Q: What is the target?

A: A bacterial nucleotidyltransferase domain-containing protein, possibly just one domain of it.

Q: The target sequence is MDIESIKNIVAQWADSEPLVTKAYIFGSRARGDYRKDSDLDVAIEIEMEPGDESKLATWLCEKQGLEESLSRLIPYDLQLEYLNGDETPNVLSGVERESRPGKTGQWHK

The starting design, an 87-residue minibinder, is SDEDDEKFEKAIKVLQEVAKKYPNLSEEQLQRLYNLIQKYGPEQGREIFEQRIKNDPELLNAEEPGRAKRIANHVEARFLAKKKRRQ

Predicted starting complex, target first:
């Protein structure tokens, strides 16, 4: 499956998920230096569910369902990451470096 | 699945226990603990996490003590409510 097909699948998935506000493909598949068995690395920003203590609480509760729904659409092992600005510095660094203009896959609602 | 629910519930328990033990646990550290539990299981994940805290106690830097505990308790409450609706 080529990167444009992966990008479209992730975009349509993110559009179908009310909690997801932004999605980014990063890591080796975004860089183009992946192996056949490389994971697909996807970072998402989410809305906080009304009544939750924080976005982290929403993420911890919803992560498994989000992973399952996206994993069914792709033929790779999924690494789904939570991005929340400076509160997630390692994910933010990877997304900024590997999702910059001229690289693959950034989707916004 | 019942298996996924059991894994998540075990993870929640560890989050609650660790957040109680370390009142200054940050949100970032709570997430790191959860990721370690998913990768290595609840026992080994906790052990790795606590060794990191032992090596670098300054990681316990929450602006609001007790917040991680409230988050973990809230996650449990949501999970139990969701599980009950499926019954």
């Amino acid at each position: 499956m080529d990167i444009e097909s992966i990008k479209n699948i992730v975009a349509q998935w993110a559009d179908s998920e009310p909690l997801v506000t932004k999605a980014y493909i990063f890591g080796s598949r975004a860089r183009g230096d992946y192996r056949k068995d490389s994971d697909l690395d996807v970072a998402i920003e989410i809305e906080m569910e009304p009544g939750d203590e924080s976005k982290l609480a929403t993420w911890l509760c919803e992560k498994q369902g989000l992973e399952e729904s996206l994993s069914r659409l792709i033929p790779y092992d999924l690494q789904l990451e939570y991005l929340n600005g400076d509160e997630t510095p390692n994910v933010l660094s990877g997304v900024e470096r590997e999702s910059r203009p001229g690289k693959t896959g950034q989707w916004h609602k | 699945s019942d298996e996924d629910d059991e894994k998540f519930e075990k993870a929640i328990k560890v989050l609650q226990e660790v957040a109680k033990k370390y009142p200054n646990l940050s949100e970032e550290q709570l997430q790191r603990l959860y990721n370690l539990i998913q990768k290595y299981g609840p026992e080994q994940g906790r052990e790795i996490f606590e060794q990191r805290i032992k090596n670098d106690p300054e990681l316990l830097n929450a602006e609001e003590p007790g917040r991680a505990k409230r988050i973990a308790n809230h996650v449990e409450a949501r999970f139990l409510a969701k599980k009950k609706r499926r019954q």

Where does it sit?

A: Binder helices 1, 2 and 4 meet a target helix bearing L56, A57, L60 and C61, beside the acidic loop residues D52 and E53. All structures and binding effects here are computed predictions, not measurements.

Q: The first trial is Y34→R/Q38→L, in helix 2. Y34 rests on target L60, and Q38 hydrogen-bonds to target K63. What happens to binding?

A: It is predicted to get far weaker, with no reliable placement of the binder. Losing the ring, the hydrogen bond or both could be responsible.

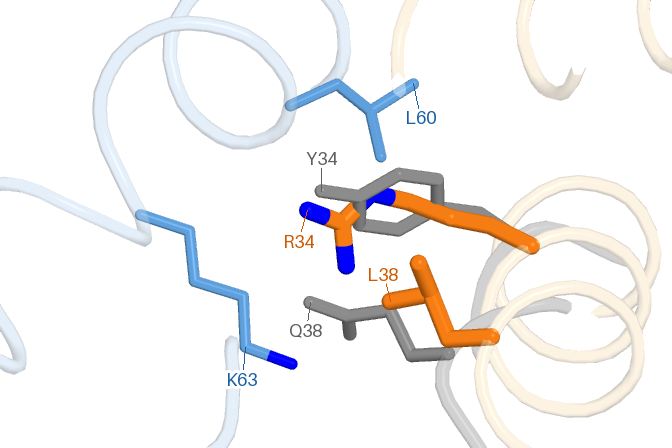
Y34→R/Q38→L near target L60 and K63, with old side chains gray, new ones orange and target residues blue. Throughout, dashed lines are the polar contacts of just the one model drawn; the description keeps to bonds found in a majority of the models.

Q: In helix 4, H74 touches target D52 and E53, hydrogen-bonding to D52. Would H74→Q hurt the binder's grip?

A: No, it should improve it, and this becomes the best design so far. Glutamine hydrogen-bonds to the backbone of target G51 and E53, so its flexible amide may suit this loop.

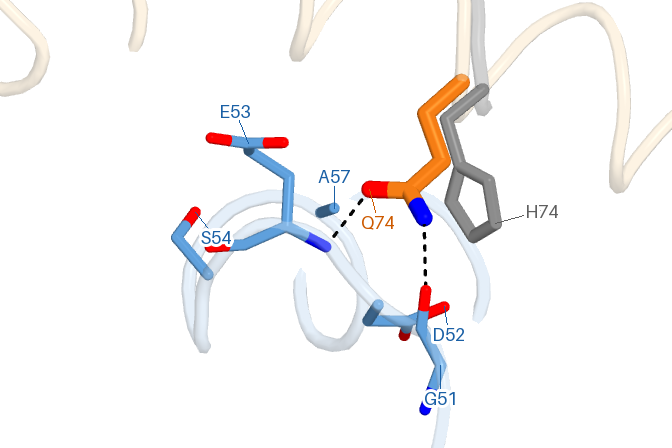
H74→Q beside target G51, D52 and E53.

Q: R78, in helix 4, touches target C61 and forms salt bridges with target D52 and E62. Could R78→V cost some grip?

A: No, the predicted grip stays about the same, and the mutation is not kept. Valine retains only the C61 contact, suggesting the bridges are dispensable or offset by new contacts elsewhere.

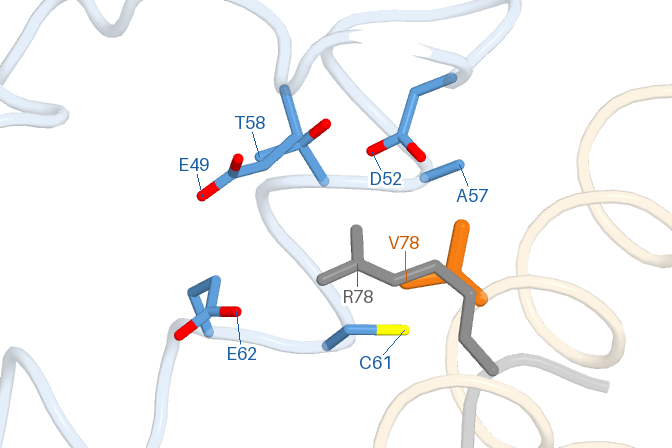
R78→V near target D52, C61 and E62.

Q: R32, in helix 2, grazes target N90, while Q74 holds the loop backbone. Predict the consequence of R32→H/Q74→E for target engagement.

A: Probably no change, so neither is kept. H32 makes no lasting contact. E74 hydrogen-bonds to target S54 and the E53 backbone, perhaps offsetting repulsion from the acidic loop.

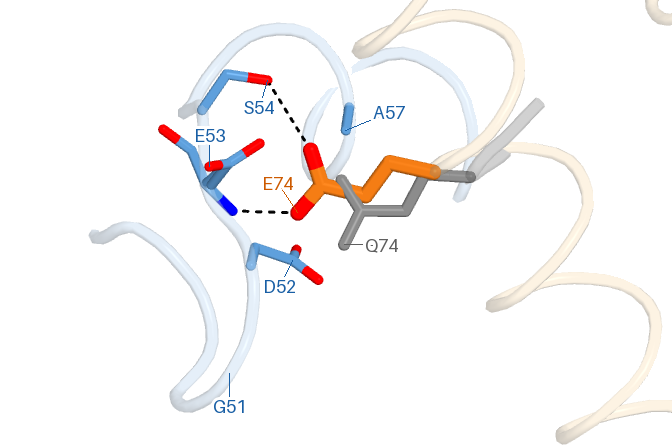
Q74→E beside target D52, E53 and S54.

Q: D4, in helix 1, touches target Q64 and lies near the like-charged target E68. K69, in helix 4, has no regular contact. What happens with D4→K/K69→L?

A: Predicted binding improves, and both are carried forward. K4 forms a salt bridge with E68, while L69 stays off the target. Turning repulsion into attraction is a plausible reason, though neither mutation is tried alone.

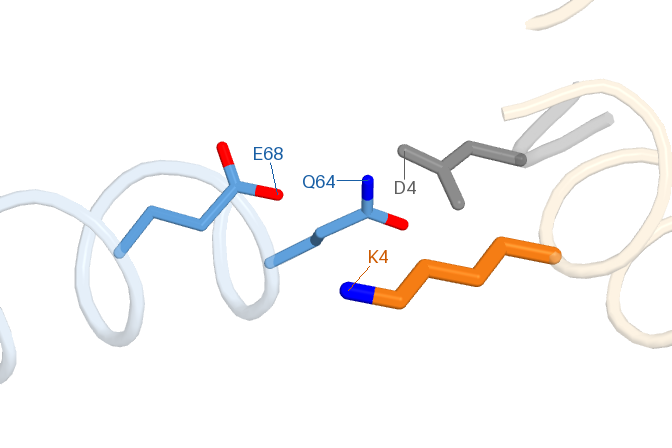
D4→K near target Q64 and E68.

Q: Would Q74→P, replacing the amide that bonds to target G51 and E53, hurt the grip?

A: Yes, it is expected to weaken binding greatly, so Q74 stays. Proline loses hold of the loop and may also distort helix 4.

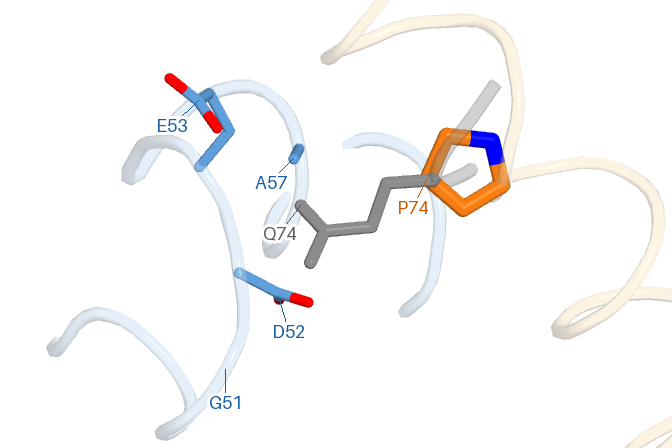
Q74→P beside target G51, D52 and E53.

Q: In helix 2, E27 hydrogen-bonds to target S54 and touches target L56, while R32 brushes target P89. Could E27→Q/R32→T cost some grip?

A: No, the modelled grip holds, and the best design so far stands. Q27 keeps both contacts, which apparently need no charge. T32 has no stable partner.

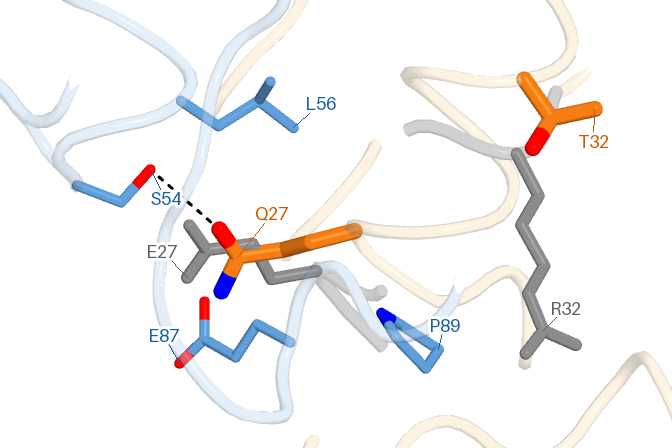
E27→Q/R32→T near target S54, L56 and P89.

Q: Y34 lies against target L60. Predict the consequence of Y34→L.

A: Probably much weaker engagement, so tyrosine stays. Leucine still touches L60, so the contacts hardly explain the drop. The broad ring may fill this space better.

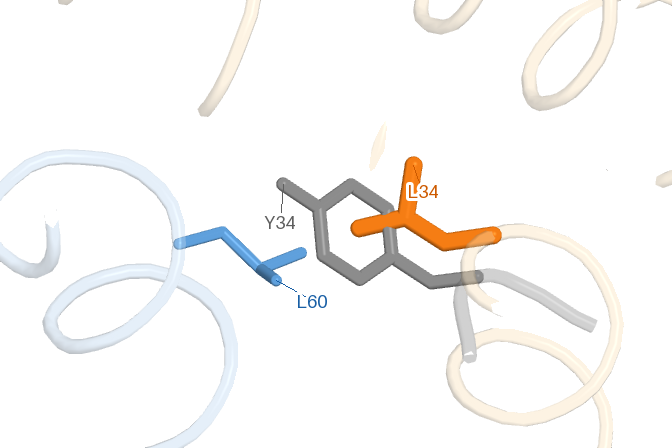
Y34→L against target L60.

Q: Q31, in helix 2, touches target L56 and Y82. V75, in helix 4, nestles against target A57, L60 and C61. What happens with Q31→I/V75→F?

A: Predicted binding falls sharply, and both are dropped. I31 keeps its partners, but F75 loses A57, and binder L30 leaves target L56. Phenylalanine may be too bulky, though isoleucine could share the blame.

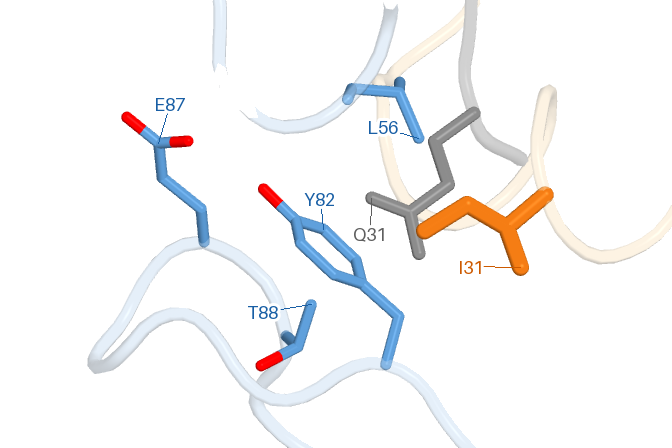
Q31→I near target L56 and Y82.

Q: R32 only skims target P89. Would R32→Y hurt the grip?

A: No, binding should hold steady, and R32 stays. Tyrosine finds no lasting contact, suggesting this position is peripheral.

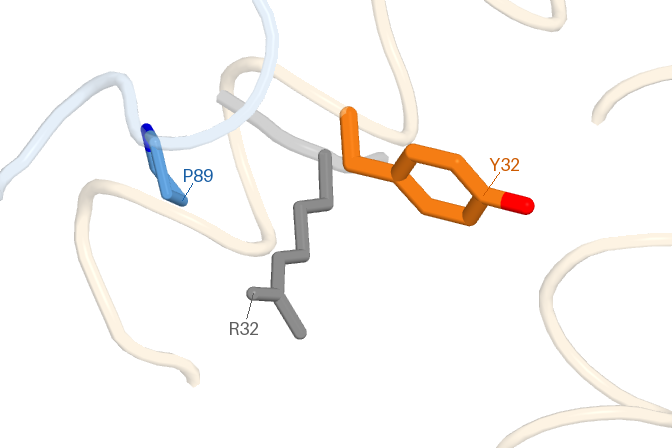
R32→Y near target P89.

Q: In helix 4, R67 makes a salt bridge and backbone hydrogen bond with target E53, and R78 pairs with target D52 and E62. Could R67→D/R78→H cost some grip?

A: No, the computed grip is much as before, and neither is kept. D67 loses contact, but H78 hydrogen-bonds to D52 and E62 and fits against target E49, T58 and C61, which may compensate.

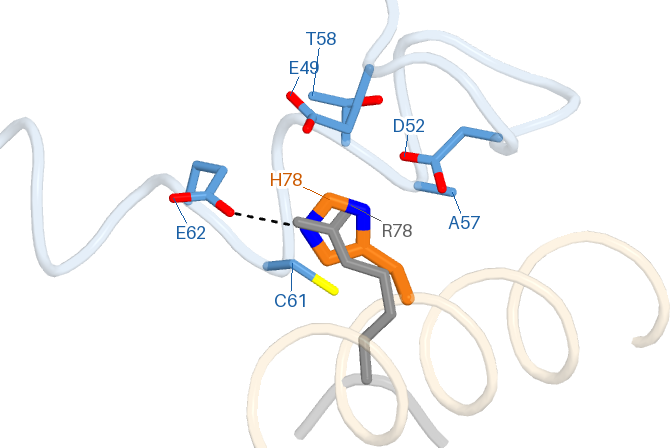
R78→H near target D52, C61 and E62.

Q: Q31 sits against target L56 and Y82. Predict the consequence of Q31→H.

A: Probably stronger engagement, making this the best design so far. Histidine touches the same residues. Its flat ring may fit them more snugly, but the contacts don't establish that.

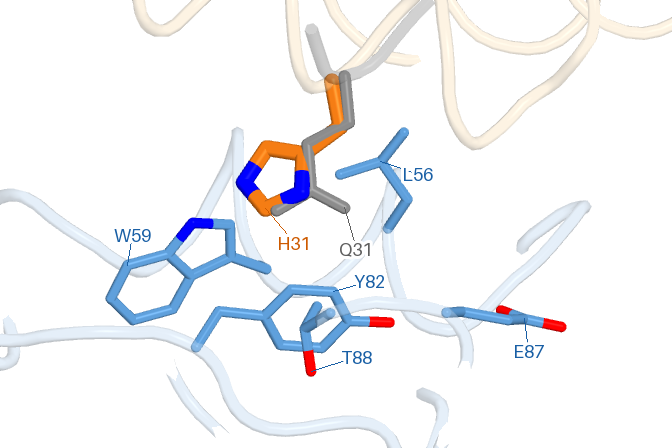
Q31→H near target L56 and Y82.

Q: Y34 covers target L60, and R70, in helix 4, forms a salt bridge with target E53. What happens with Y34→K/R70→T?

A: Binding is predicted to weaken, so both are discarded. Each still touches its partner, but the ring and the bridge are gone, and either loss could matter.

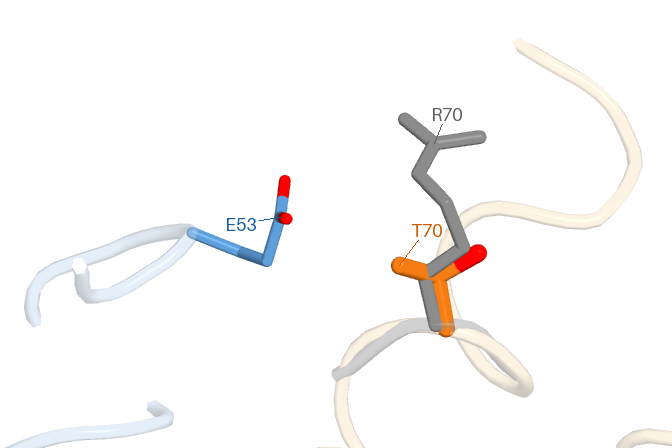
R70→T beside target E53.

Q: E28, in helix 2, grazes target E87 and P89, and Q74 bonds to the loop backbone. Would E28→D/Q74→M hurt the grip?

A: Yes, it should weaken binding, and neither is kept. D28 remains marginal. M74 touches target D52 and E53 without hydrogen bonds, and binder R67 loses its bridge to E53. Those polar losses are plausible causes.

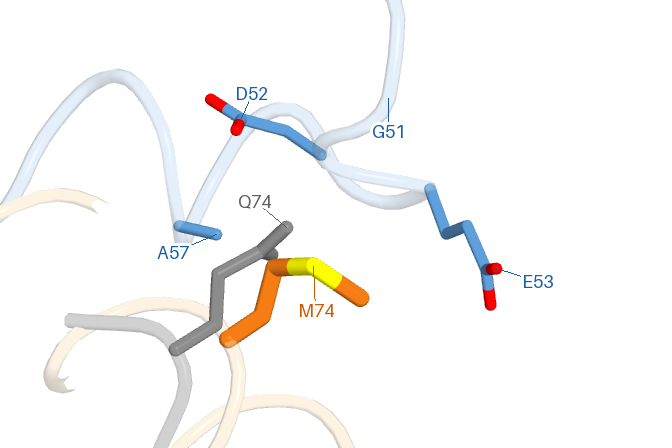
Q74→M beside target G51, D52 and E53.

Q: E28 only brushes target E87 and P89, and Q38 now has no consistent contact. Could E28→Q/Q38→E cost some grip?

A: No, the predicted grip tightens, and both join the best design so far. Q28 hydrogen-bonds to the E87 backbone, and E38 forms a salt bridge with target K63. Both plausibly match the local charges better, but their shares can't be separated.

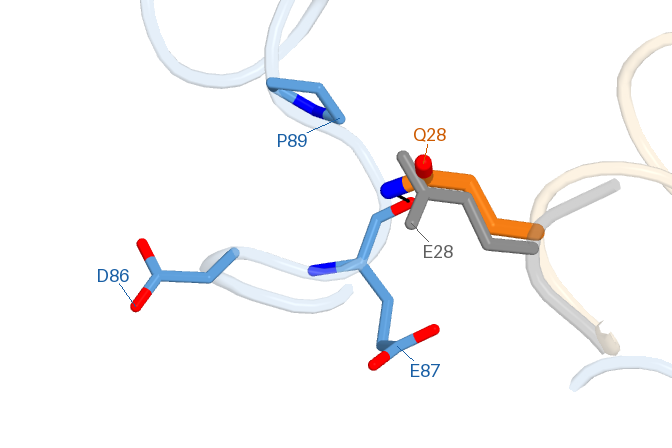
E28→Q near target D86, E87 and P89.

Q: H31 lies against target L56 and Y82, and I71, in helix 4, against target E53 and A57. Predict the consequence of H31→T/I71→H.

A: Probably far weaker engagement, so both are dropped. T31 scarcely reaches its partners, and H71 touches target L56 instead of E53 and A57. Poorer packing at either position could explain it.

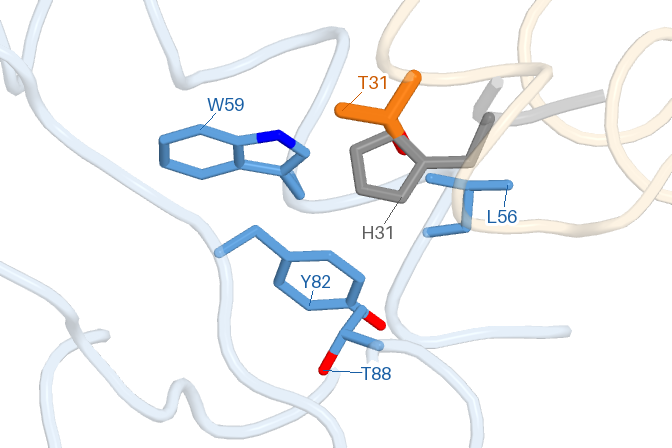
H31→T near target L56, W59 and Y82.

Q: Y34 meets target L60, and Q74 bonds to target G51 and E53. What happens with Y34→I/Q74→F?

A: Predicted binding gets much weaker, and neither is kept. I34 still touches L60, and F74 lies on the loop without hydrogen bonds. Losing tyrosine might suffice, as the leucine variant suggests, so phenylalanine's part is unclear.

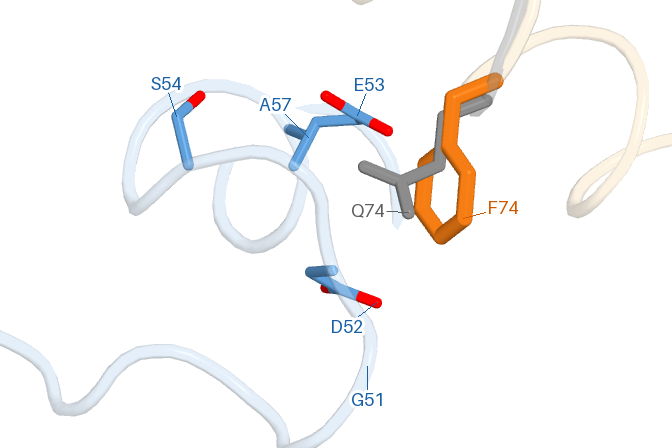
Q74→F beside target G51, D52 and E53.

Q: Would Q74→H, returning from the backbone-bonding amide to the starting residue, hurt the grip?

A: No, binding should hold steady, and Q74 stays. Histidine hydrogen-bonds to target D52 again. Glutamine's earlier advantage may therefore be modest or depend on the rest of the design.

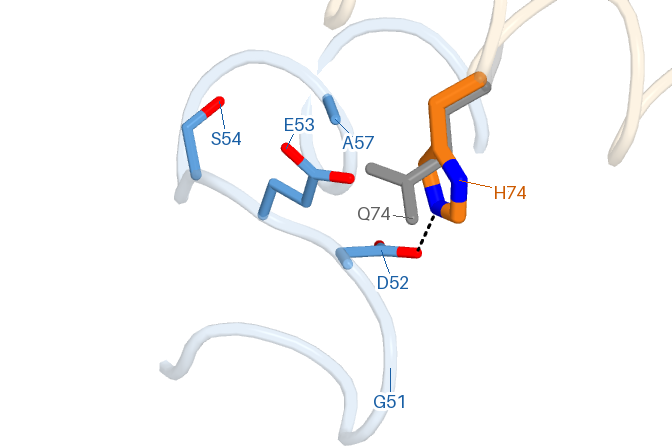
Q74→H beside target G51, D52 and E53.

Q: Could Q74→N, shortening the side chain that reaches target G51 and E53, cost some grip?

A: No, the modelled grip is roughly unchanged, and Q74 remains. Asparagine hydrogen-bonds to target D52 and the E53 backbone, apparently an adequate alternative.

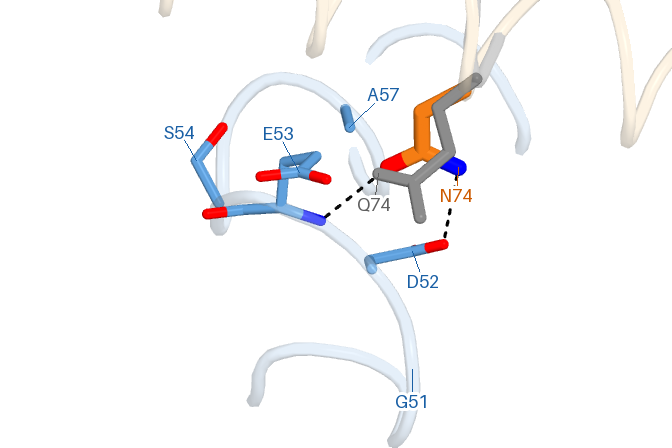
Q74→N beside target D52, E53 and A57.

Q: Which design is best overall?

A: The one carrying D4→K/E28→Q/Q31→H/Q38→E/K69→L/H74→Q, predicted to bind far better than the start, with a confidently modelled interface.

Its sequence is SDEKDEKFEKAIKVLQEVAKKYPNLSEQQLHRLYNLIEKYGPEQGREIFEQRIKNDPELLNAEEPGRALRIANQVEARFLAKKKRRQ

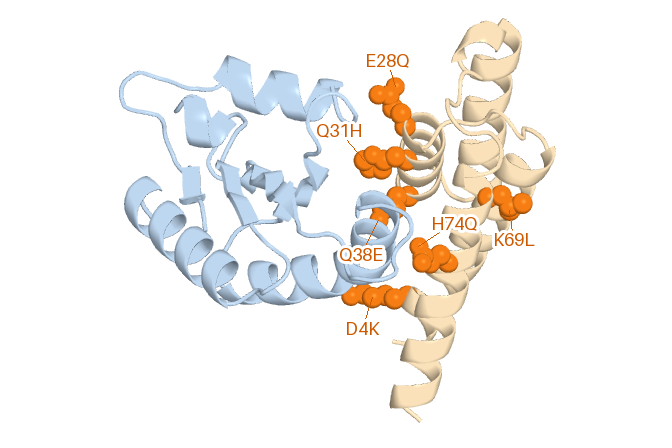
The final complex, with the target pale blue, the binder pale orange and changed side chains as orange spheres.

Q: What does this target want from a binder?

A: The predictions favor close packing on its helix: tyrosine at binder position 34 against target L60, and histidine at 31 against target L56 and Y82. Binder F8, L30, I71 and V75 complete that patch, though none is varied alone. Position 74 suits a polar side chain that hydrogen-bonds to the acidic loop, such as glutamine, asparagine or histidine.

At the edges, paired mutations favor lysine at binder position 4 facing target E68, glutamate at 38 facing target K63, and a neutral amide at 28 near target E87. Binder positions 32 and 78 appear tolerant. The predictions argue most clearly against leucine at 34 and proline at 74. Less directly, they discourage other non-aromatic residues at 34, nonpolar ones at 74 and extra bulk at 75.